Editing a nanobody against a TusA family sulfurtransferase

The target was a bacterial sulfurtransferase TusA family protein: MSGSIKPNFFLDISSDFCPMTFVKTKLQLQKMASGEILEVKLSEGEPLESVPENVELDGHKIISIKPNGNDSRVLIKKA

The starting nanobody, numbered sequentially rather than by an antibody scheme, was: QVQLQESGGGLVQPGGSLRLSCAASGTDLSTHSNGWYRQAPGKERELVASIYSYGRLWYAESVEGRFTISRDNVKNTLYLQMNSLKPEDTAMYYCRDFSYASWGQGTQVTVSS

Predicted complex (target, then binder):
Amino acid sequence: MSGSIKPNFFLDISSDFCPMTFVKTKLQLQKMASGEILEVKLSEGEPLESVPENVELDGHKIISIKPNGNDSRVLIKKA
Amino acid sequence: QVQLQESGGGLVQPGGSLRLSCAASGTDLSTHSNGWYRQAPGKERELVASIYSYGRLWYAESVEGRFTISRDNVKNTLYLQMNSLKPEDTAMYYCRDFSYASWGQGTQVTVSS
């Protein structure tokens, strides 16, 4: 049950580069209501290093990060 | 090439402690974000703890308050101190430098019933 969190929104930034990775993530989160869940698919390297950190600095919560091939799926709870 | 060698796993009783180590070569862990993942039987691999490149820490809710991640930049080694272990922590544990896609063989942690 607890491992079956369903995201309200999905964003695929696996083909994006800095700064668009975080910009797109931030813009999507800004459209969401508090408590809604965003799943982000992002590439490894700089996006995996920076996007989760910057999202938390903006006050949102990282719920999980799971690898998927050369990408990762990040669940974010809007503050 | 990046190589990661996990160690320190084993069999432990519920409530026990283990300290995992991850020796890295081919990368400087201090210049990247890195962390520990785990994979329980039949489940997806998931991040449980990480250090971001500027030193900020993150923990999954299921381990917060029980696990502590740290890094020795001189030895280029990542650690995971696991306290108050529970049967649900039973998994293969992997370390990872987030800049690279490679995985090591992992180290098995088994918390006995």
């Amino acid at each position: 049950m607890s491992g079956s969190i369903k995201p309200n929104f999905f964003l695929d930034i696996s083909s994006d580069f800095c700064p668009m990775t975080f910009v797109k993530t931030k813009l999507q989160l800004q459209k969401m209501a508090s408590g809604e869940i965003l799943e982000v698919k992002l590439s490894e390297g700089e996006p995996l290093e920076s996007v989760p950190e910057n999202v938390e600095l903006d006050g949102h919560k990282i719920i999980s990060i799971k690898p998927n091939g050369n990408d990762s799926r990040v669940l974010i709870k809007k503050a | 090439q990046v190589q990661l060698q996990e160690s320190g796993g084993g069999l432990v009783q519920p409530g026990g402690s283990l300290r995992l180590s991850c020796a890295a070569s081919g990368t400087d862990l201090s210049t990247h974000s890195n962390g520990w993942y785990r994979q329980a039987p039949g489940k997806e691999r998931e991040l449980v703890a990480s250090i971001y490149s500027y030193g900020r820490l993150w923990y999954a809710e299921s381990v917060e308050g029980r696990f502590t991640i740290s890094r020795d930049n001189v030895k280029n080694t990542l650690y995971l101190q696991m306290n108050s272990l529970k049967p649900e922590d039973t998994a293969m544990y992997y370390c990872r430098d987030f800049s690279y896609a490679s995985w090591g063989q992992g180290t098995q942690v088994t918390v006995s019933s």

All structures and binding outcomes here were computed, and none has been tested by experiment.

The first step was Arg56Val in the binder's CDR2, and the edited binder was predicted to bind less avidly than the starting design. Arg56 had rested against the target's Glu56 and formed a salt bridge with it. Valine has neither the charge nor the reach for that pairing, which may explain the loss, although the variant could not be placed reliably on the target. The starting design was kept.

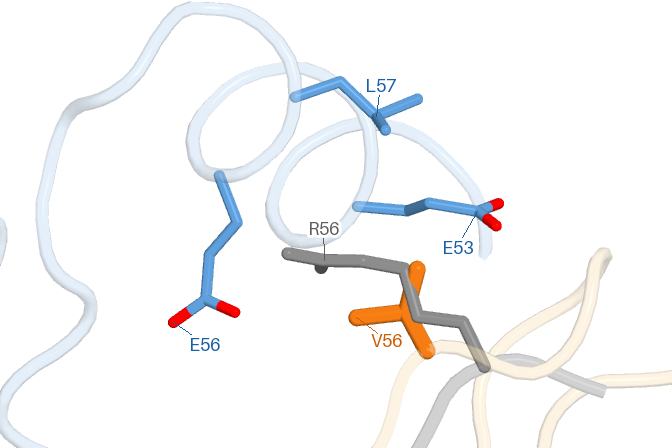
Arg56Val beside target Glu53, Glu56 and Leu57, with the old side chain in gray, the new one in orange and the target's residues in blue. These views use one predicted model apiece and draw its polar contacts as dashes; some don't hold up in repeat predictions, and the text doesn't count them.

The predicted effect of the next edit, Arg96Thr in CDR3, was weaker binding. Arg96 had formed a salt bridge with Glu44, in a loop of the target. With threonine there, no convincing bound arrangement emerged, so there were no new contacts to read. Presumably a short, neutral side chain could not stand in for the charge pair. Arg96 stayed.

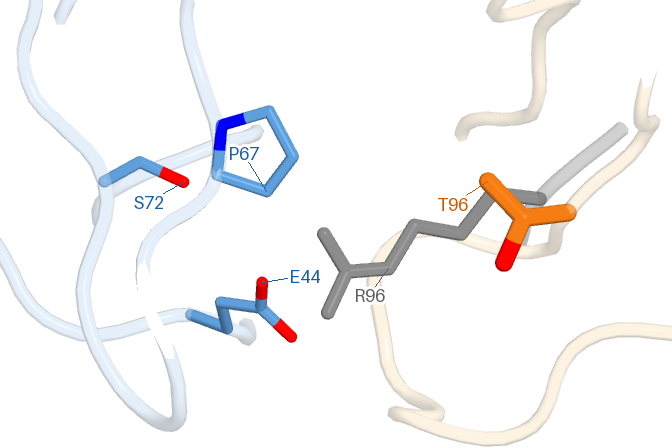
Arg96Thr with target Glu44, Pro67 and Ser72.

My read on Arg96Val, from the prediction, was a probable loss in affinity. Valine could not form the salt bridge to target Glu44 either, and the binder's placement was again uncertain. Threonine and valine are similar in shape, one polar and one nonpolar, so their shared result suggested that the missing ingredient was arginine's charge or length. The edit was dropped.

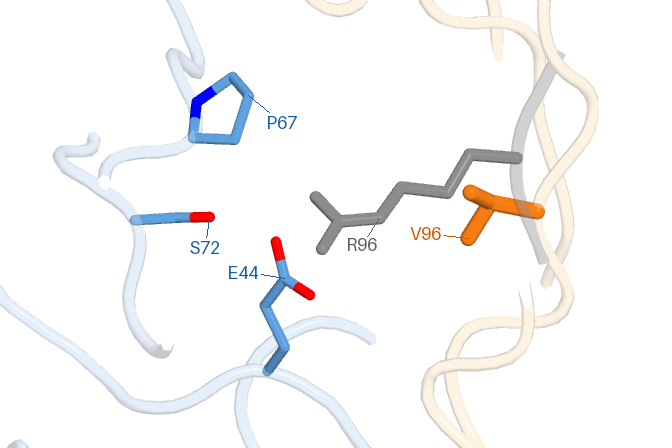
Arg96Val with target Glu44, Pro67 and Ser72.

Ser99Arg, also in CDR3, gave a better predicted binder than the starting design. Ser99 had made a hydrogen bond to Glu49, on a helical stretch of the target. Arginine formed a salt bridge with that same glutamate and also lay against target Glu46. A long, positive side chain seemed a better match for this acidic patch than a small hydroxyl. This became the best design so far.

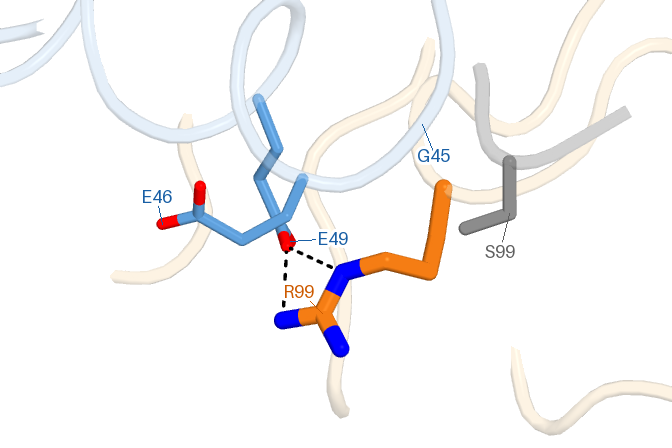
Ser99Arg beside target Gly45, Glu46 and Glu49.

Against the best design so far, the CDR3 pair Arg96Ile and Ala101His was computed to bind far more weakly. Beforehand, Arg96 had held its salt bridge to target Glu44, which Ala101 only grazed. Afterward, the model offered no trustworthy complex. The loss fitted the earlier replacements of Arg96, but the histidine was never tried alone, so I could not divide the blame. Neither edit was kept.

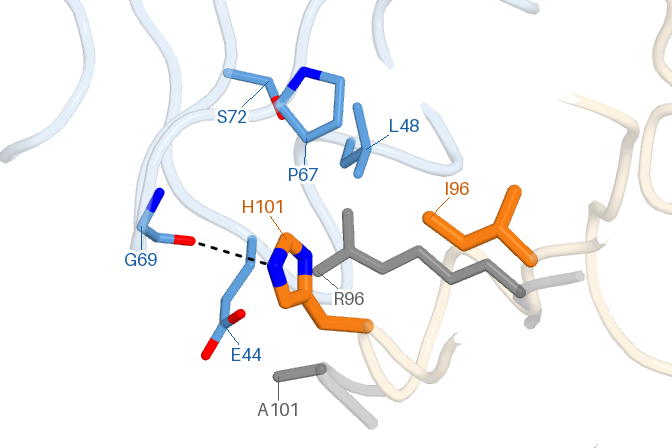
Arg96Ile and Ala101His with target Glu44, Leu48, Pro67, Gly69 and Ser72.

Incorporating Arg99Gln was predicted to reduce affinity. Where arginine had paired with target Glu49 and leaned on Glu46, glutamine only brushed those two residues and Gly45. The binder's Arg96 picked up some packing against target Glu44, evidently too little to compensate. Glutamine is fairly long and polar but neutral, which pointed to charge as an important part of the contact. Arg99 was retained.

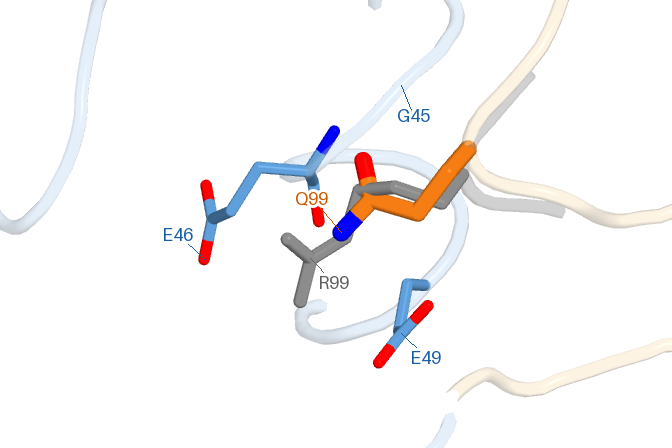
Arg99Gln beside target Gly45, Glu46 and Glu49.

The binder with Arg99Asn was expected to bind less avidly than the best design so far. Asparagine likewise gave up the salt bridge and the packing, keeping only glancing contact with target Gly45, Glu46 and Glu49. A new hydrogen bond from the backbone of binder Tyr54 to target Glu53 did not rescue it. Serine, glutamine and asparagine had now all fallen short of arginine, suggesting that polarity alone was not enough here, and Arg99 stayed.

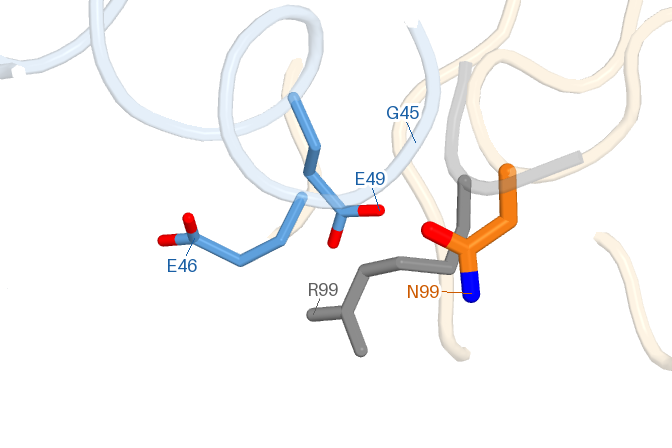
Arg99Asn beside target Gly45, Glu46 and Glu49.

The modelled effect of combining Arg56Phe with Arg99Gln was much weaker binding. In the best design so far, Arg99 contacted target Glu46 and Glu49, while Arg56 only skimmed target Glu56 and Leu57. The double variant had no dependable position on the target. Since Arg99Gln alone had cost less, the phenylalanine probably added to the damage, though the faint contacts of Arg56 did not explain why. Removing two positive charges opposite an acidic surface was one possible cause. Both edits were discarded.

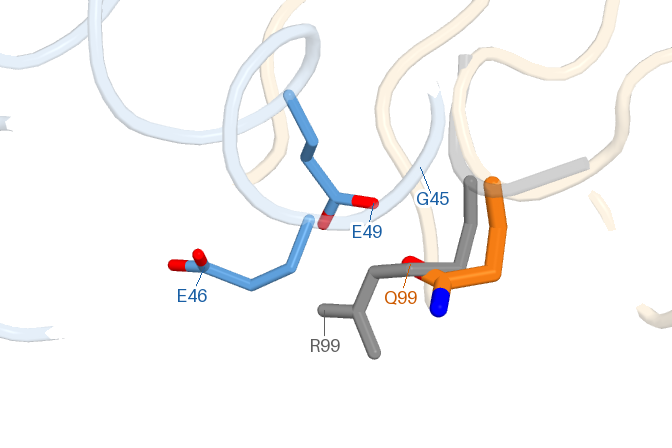
The Arg99Gln edit of the pair, with target Gly45, Glu46 and Glu49.

I read the prediction for Tyr54Arg, in CDR2, as a probable gain in affinity. Tyrosine had simply lain against Glu53 on the target's helix. Arginine preserved that packing and added a salt bridge to Glu53 and a hydrogen bond to target Asn54. These polar contacts plausibly outweighed a loss elsewhere, where binder Arg99 no longer rested on target Glu46. The edit was carried forward alongside Ser99Arg.

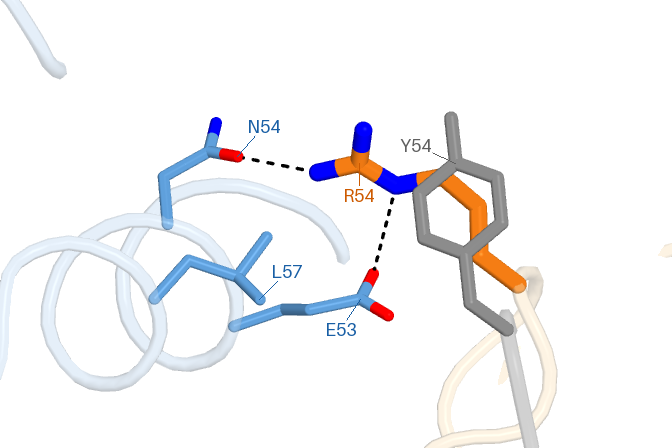
Tyr54Arg with target Glu53, Asn54 and Leu57.

Ser33Tyr, in CDR1, made a far worse binder in the prediction. Ser33 had sat against target Glu49 and hydrogen-bonded to it through its own backbone. Tyrosine touched both Leu48 and Glu49 of the target, but the backbone bond was gone. My inference was that the bulky ring prevented the close approach that bond needed, and that extra packing was a poor exchange. Ser33 was kept.

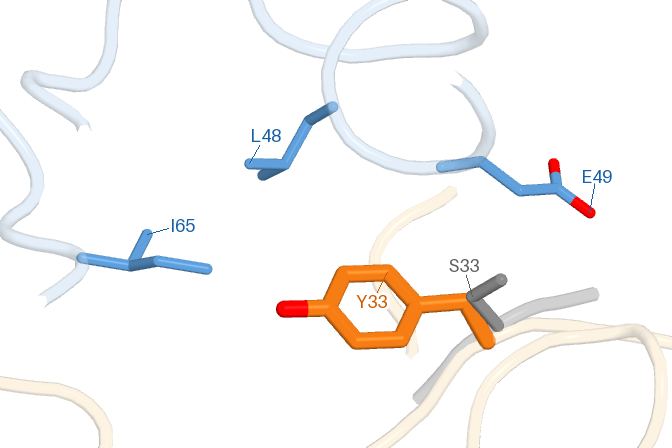
Ser33Tyr with target Leu48, Glu49 and Ile65.

Compared with the best design so far, Phe98Thr in CDR3 came out about equivalent in predicted binding. Phe98 had packed against target Leu48 and Glu49 and shared a main-chain hydrogen bond with Gly45. Threonine kept the packing and lost that bond, while binder Tyr52 gained a hydrogen bond to target Glu56. The changes may have offset each other, and the aromatic ring appeared dispensable. With no clear gain, the edit was not adopted.

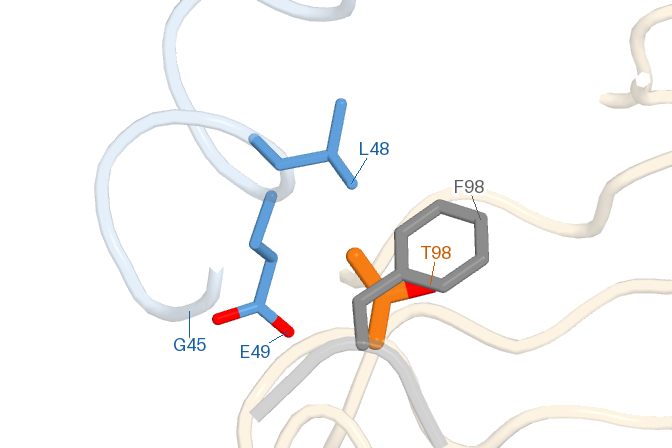
Phe98Thr with target Gly45, Leu48 and Glu49.

Introducing Phe98Tyr was predicted to cut affinity sharply. The contacts did not explain this: tyrosine retained the main-chain bond to target Gly45 and the packing on Leu48 and Glu49, and binder Arg96 even gained packing against target Glu44. The added hydroxyl might have been crowded or buried without a partner, a problem the much shorter threonine could avoid, but that was conjecture. Phe98 remained.

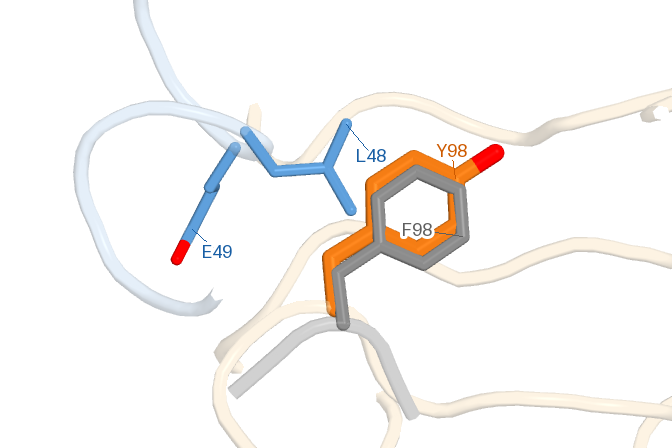
Phe98Tyr with target Leu48 and Glu49.

With Tyr52His in CDR2, the binder was expected to bind far less avidly than the best design so far. Tyr52 had covered Pro52 and Glu53 on the target's helix. Histidine still lay against Glu53 and made hydrogen bonds to it and to the backbone of target Glu49, but it lost the proline contact. Binder Arg54 also lost its hydrogen bond to target Asn54. Aromatic faces pack well on proline rings, and new polar bonds apparently could not replace that fit. The edit was rejected.

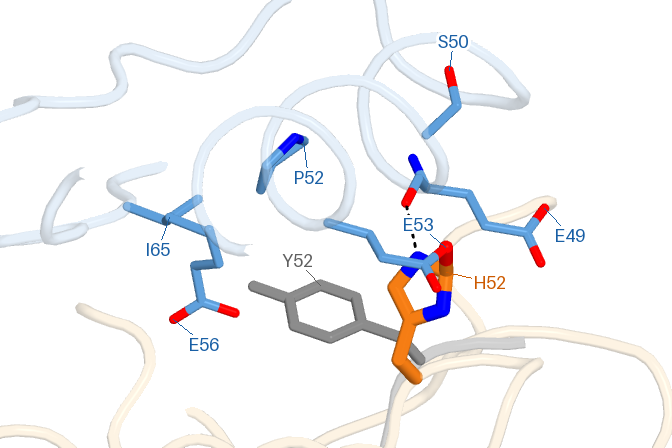
Tyr52His with target Glu49, Ser50, Pro52, Glu53, Glu56 and Ile65.

The computed effect of Tyr52Ala was that binding became much weaker. Alanine lost the packing on target Pro52 and scarcely reached Glu53. Nearby, binder Arg54 lost both its packing on target Glu53 and its hydrogen bond to Asn54. Together with the histidine result, this suggested that a large ring at position 52 both covered the helix and helped seat the rest of the loop. Alanine was not carried forward.

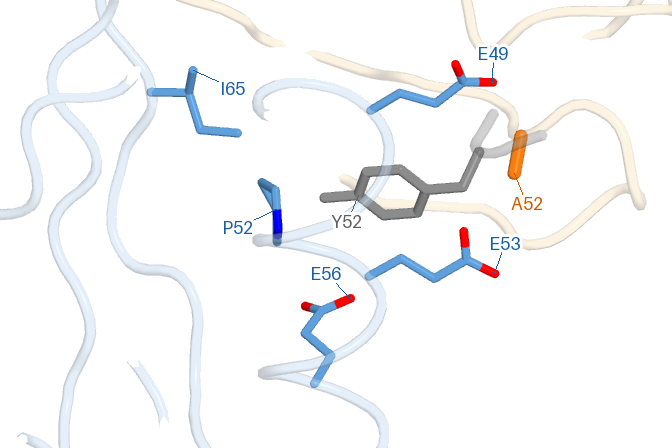
Tyr52Ala with target Glu49, Pro52, Glu53, Glu56 and Ile65.

My reading of the model for Tyr52Trp was a probable gain in affinity. Tryptophan kept tyrosine's contacts with target Pro52 and Glu53 and extended to Glu56, both packing against it and forming a hydrogen bond. The indole offers a broader face and an NH donor, which seemed to suit a proline flanked by glutamates. Trp52 joined Arg54 and Arg99 in the best design so far.

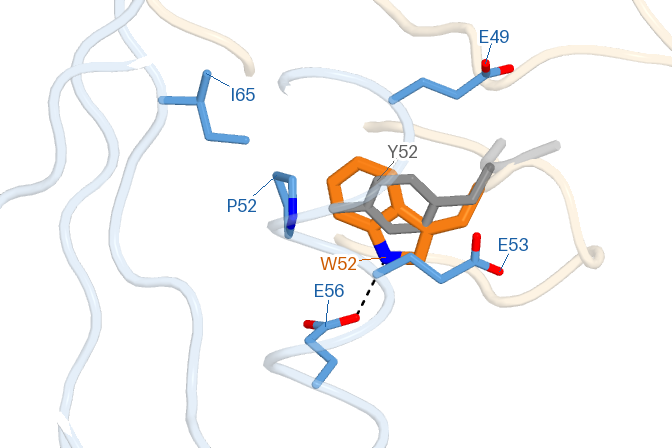
Tyr52Trp with target Glu49, Pro52, Glu53, Glu56 and Ile65.

Ser53Lys together with Arg54Met, both in CDR2, yielded a better predicted binder. Ser53 had hydrogen-bonded to target Glu53, whereas lysine bonded to it through the backbone and also lay against target Glu49. Arg54, which no longer showed its salt bridge once Trp52 was present, had packed on Glu53, bonded to it through the backbone and hydrogen-bonded to target Asn54. Methionine kept both Glu53 contacts and traded the Asn54 bond for packing on target Leu57. Binder Arg96 also gained packing against target Glu44. The pair may have added a hydrophobic contact while keeping a positive charge near the acidic helix, but neither edit was tried alone, so neither could take the credit. Both were kept.

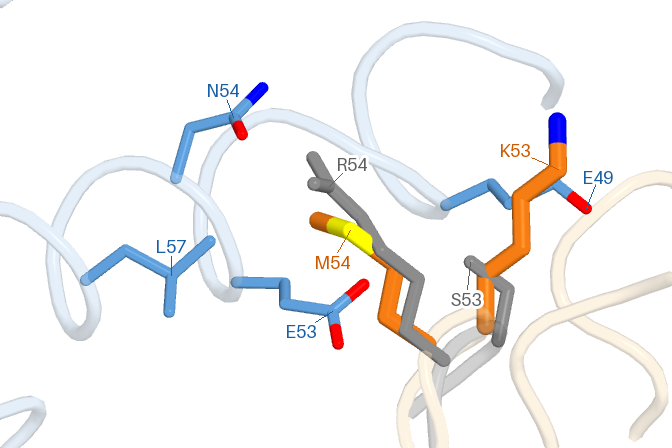
Ser53Lys and Arg54Met with target Glu49, Glu53, Asn54 and Leu57.

That design was the best overall and was predicted to bind far better than the start, from which it differed by Tyr52Trp, Ser53Lys, Tyr54Met and Ser99Arg. Its sequence was: QVQLQESGGGLVQPGGSLRLSCAASGTDLSTHSNGWYRQAPGKERELVASIWKMGRLWYAESVEGRFTISRDNVKNTLYLQMNSLKPEDTAMYYCRDFRYASWGQGTQVTVSS

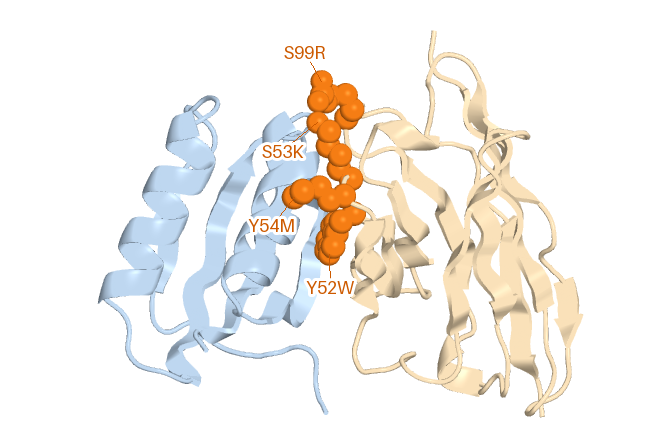
The whole final complex, with the target in pale blue, the binder in pale orange and the side chains that differ from the start as orange spheres.

The final interface was modelled with confidence, and part of it came from framework residues that were never edited. The binder's Tyr37, Arg45 and Trp103 gathered around target Pro67, its Glu44 formed salt bridges with target Lys66 and Arg73, and its Leu47 shared a main-chain hydrogen bond with target Ile65. In CDR2, Trp58 lay against target Ile62. These contacts were present at both start and finish, but their importance went untested.

Across the target's acidic face, the predictions favored long, positive side chains on the binder: Arg96 opposite target Glu44, Arg99 opposite target Glu49, and Arg56, even though it ended up against target Leu57 without its original salt bridge. They favored a large aromatic at binder position 52 over target Pro52, with tryptophan the best of those tried, and Lys53 with Met54 as a pair spanning the target from Glu49 to Leu57. Position 33 did better with a small serine whose backbone could bond to target Glu49, and position 98 accepted phenylalanine or threonine. The predictions argued against neutral replacements for the three arginines, smaller side chains at 52, and tyrosine at either 33 or 98.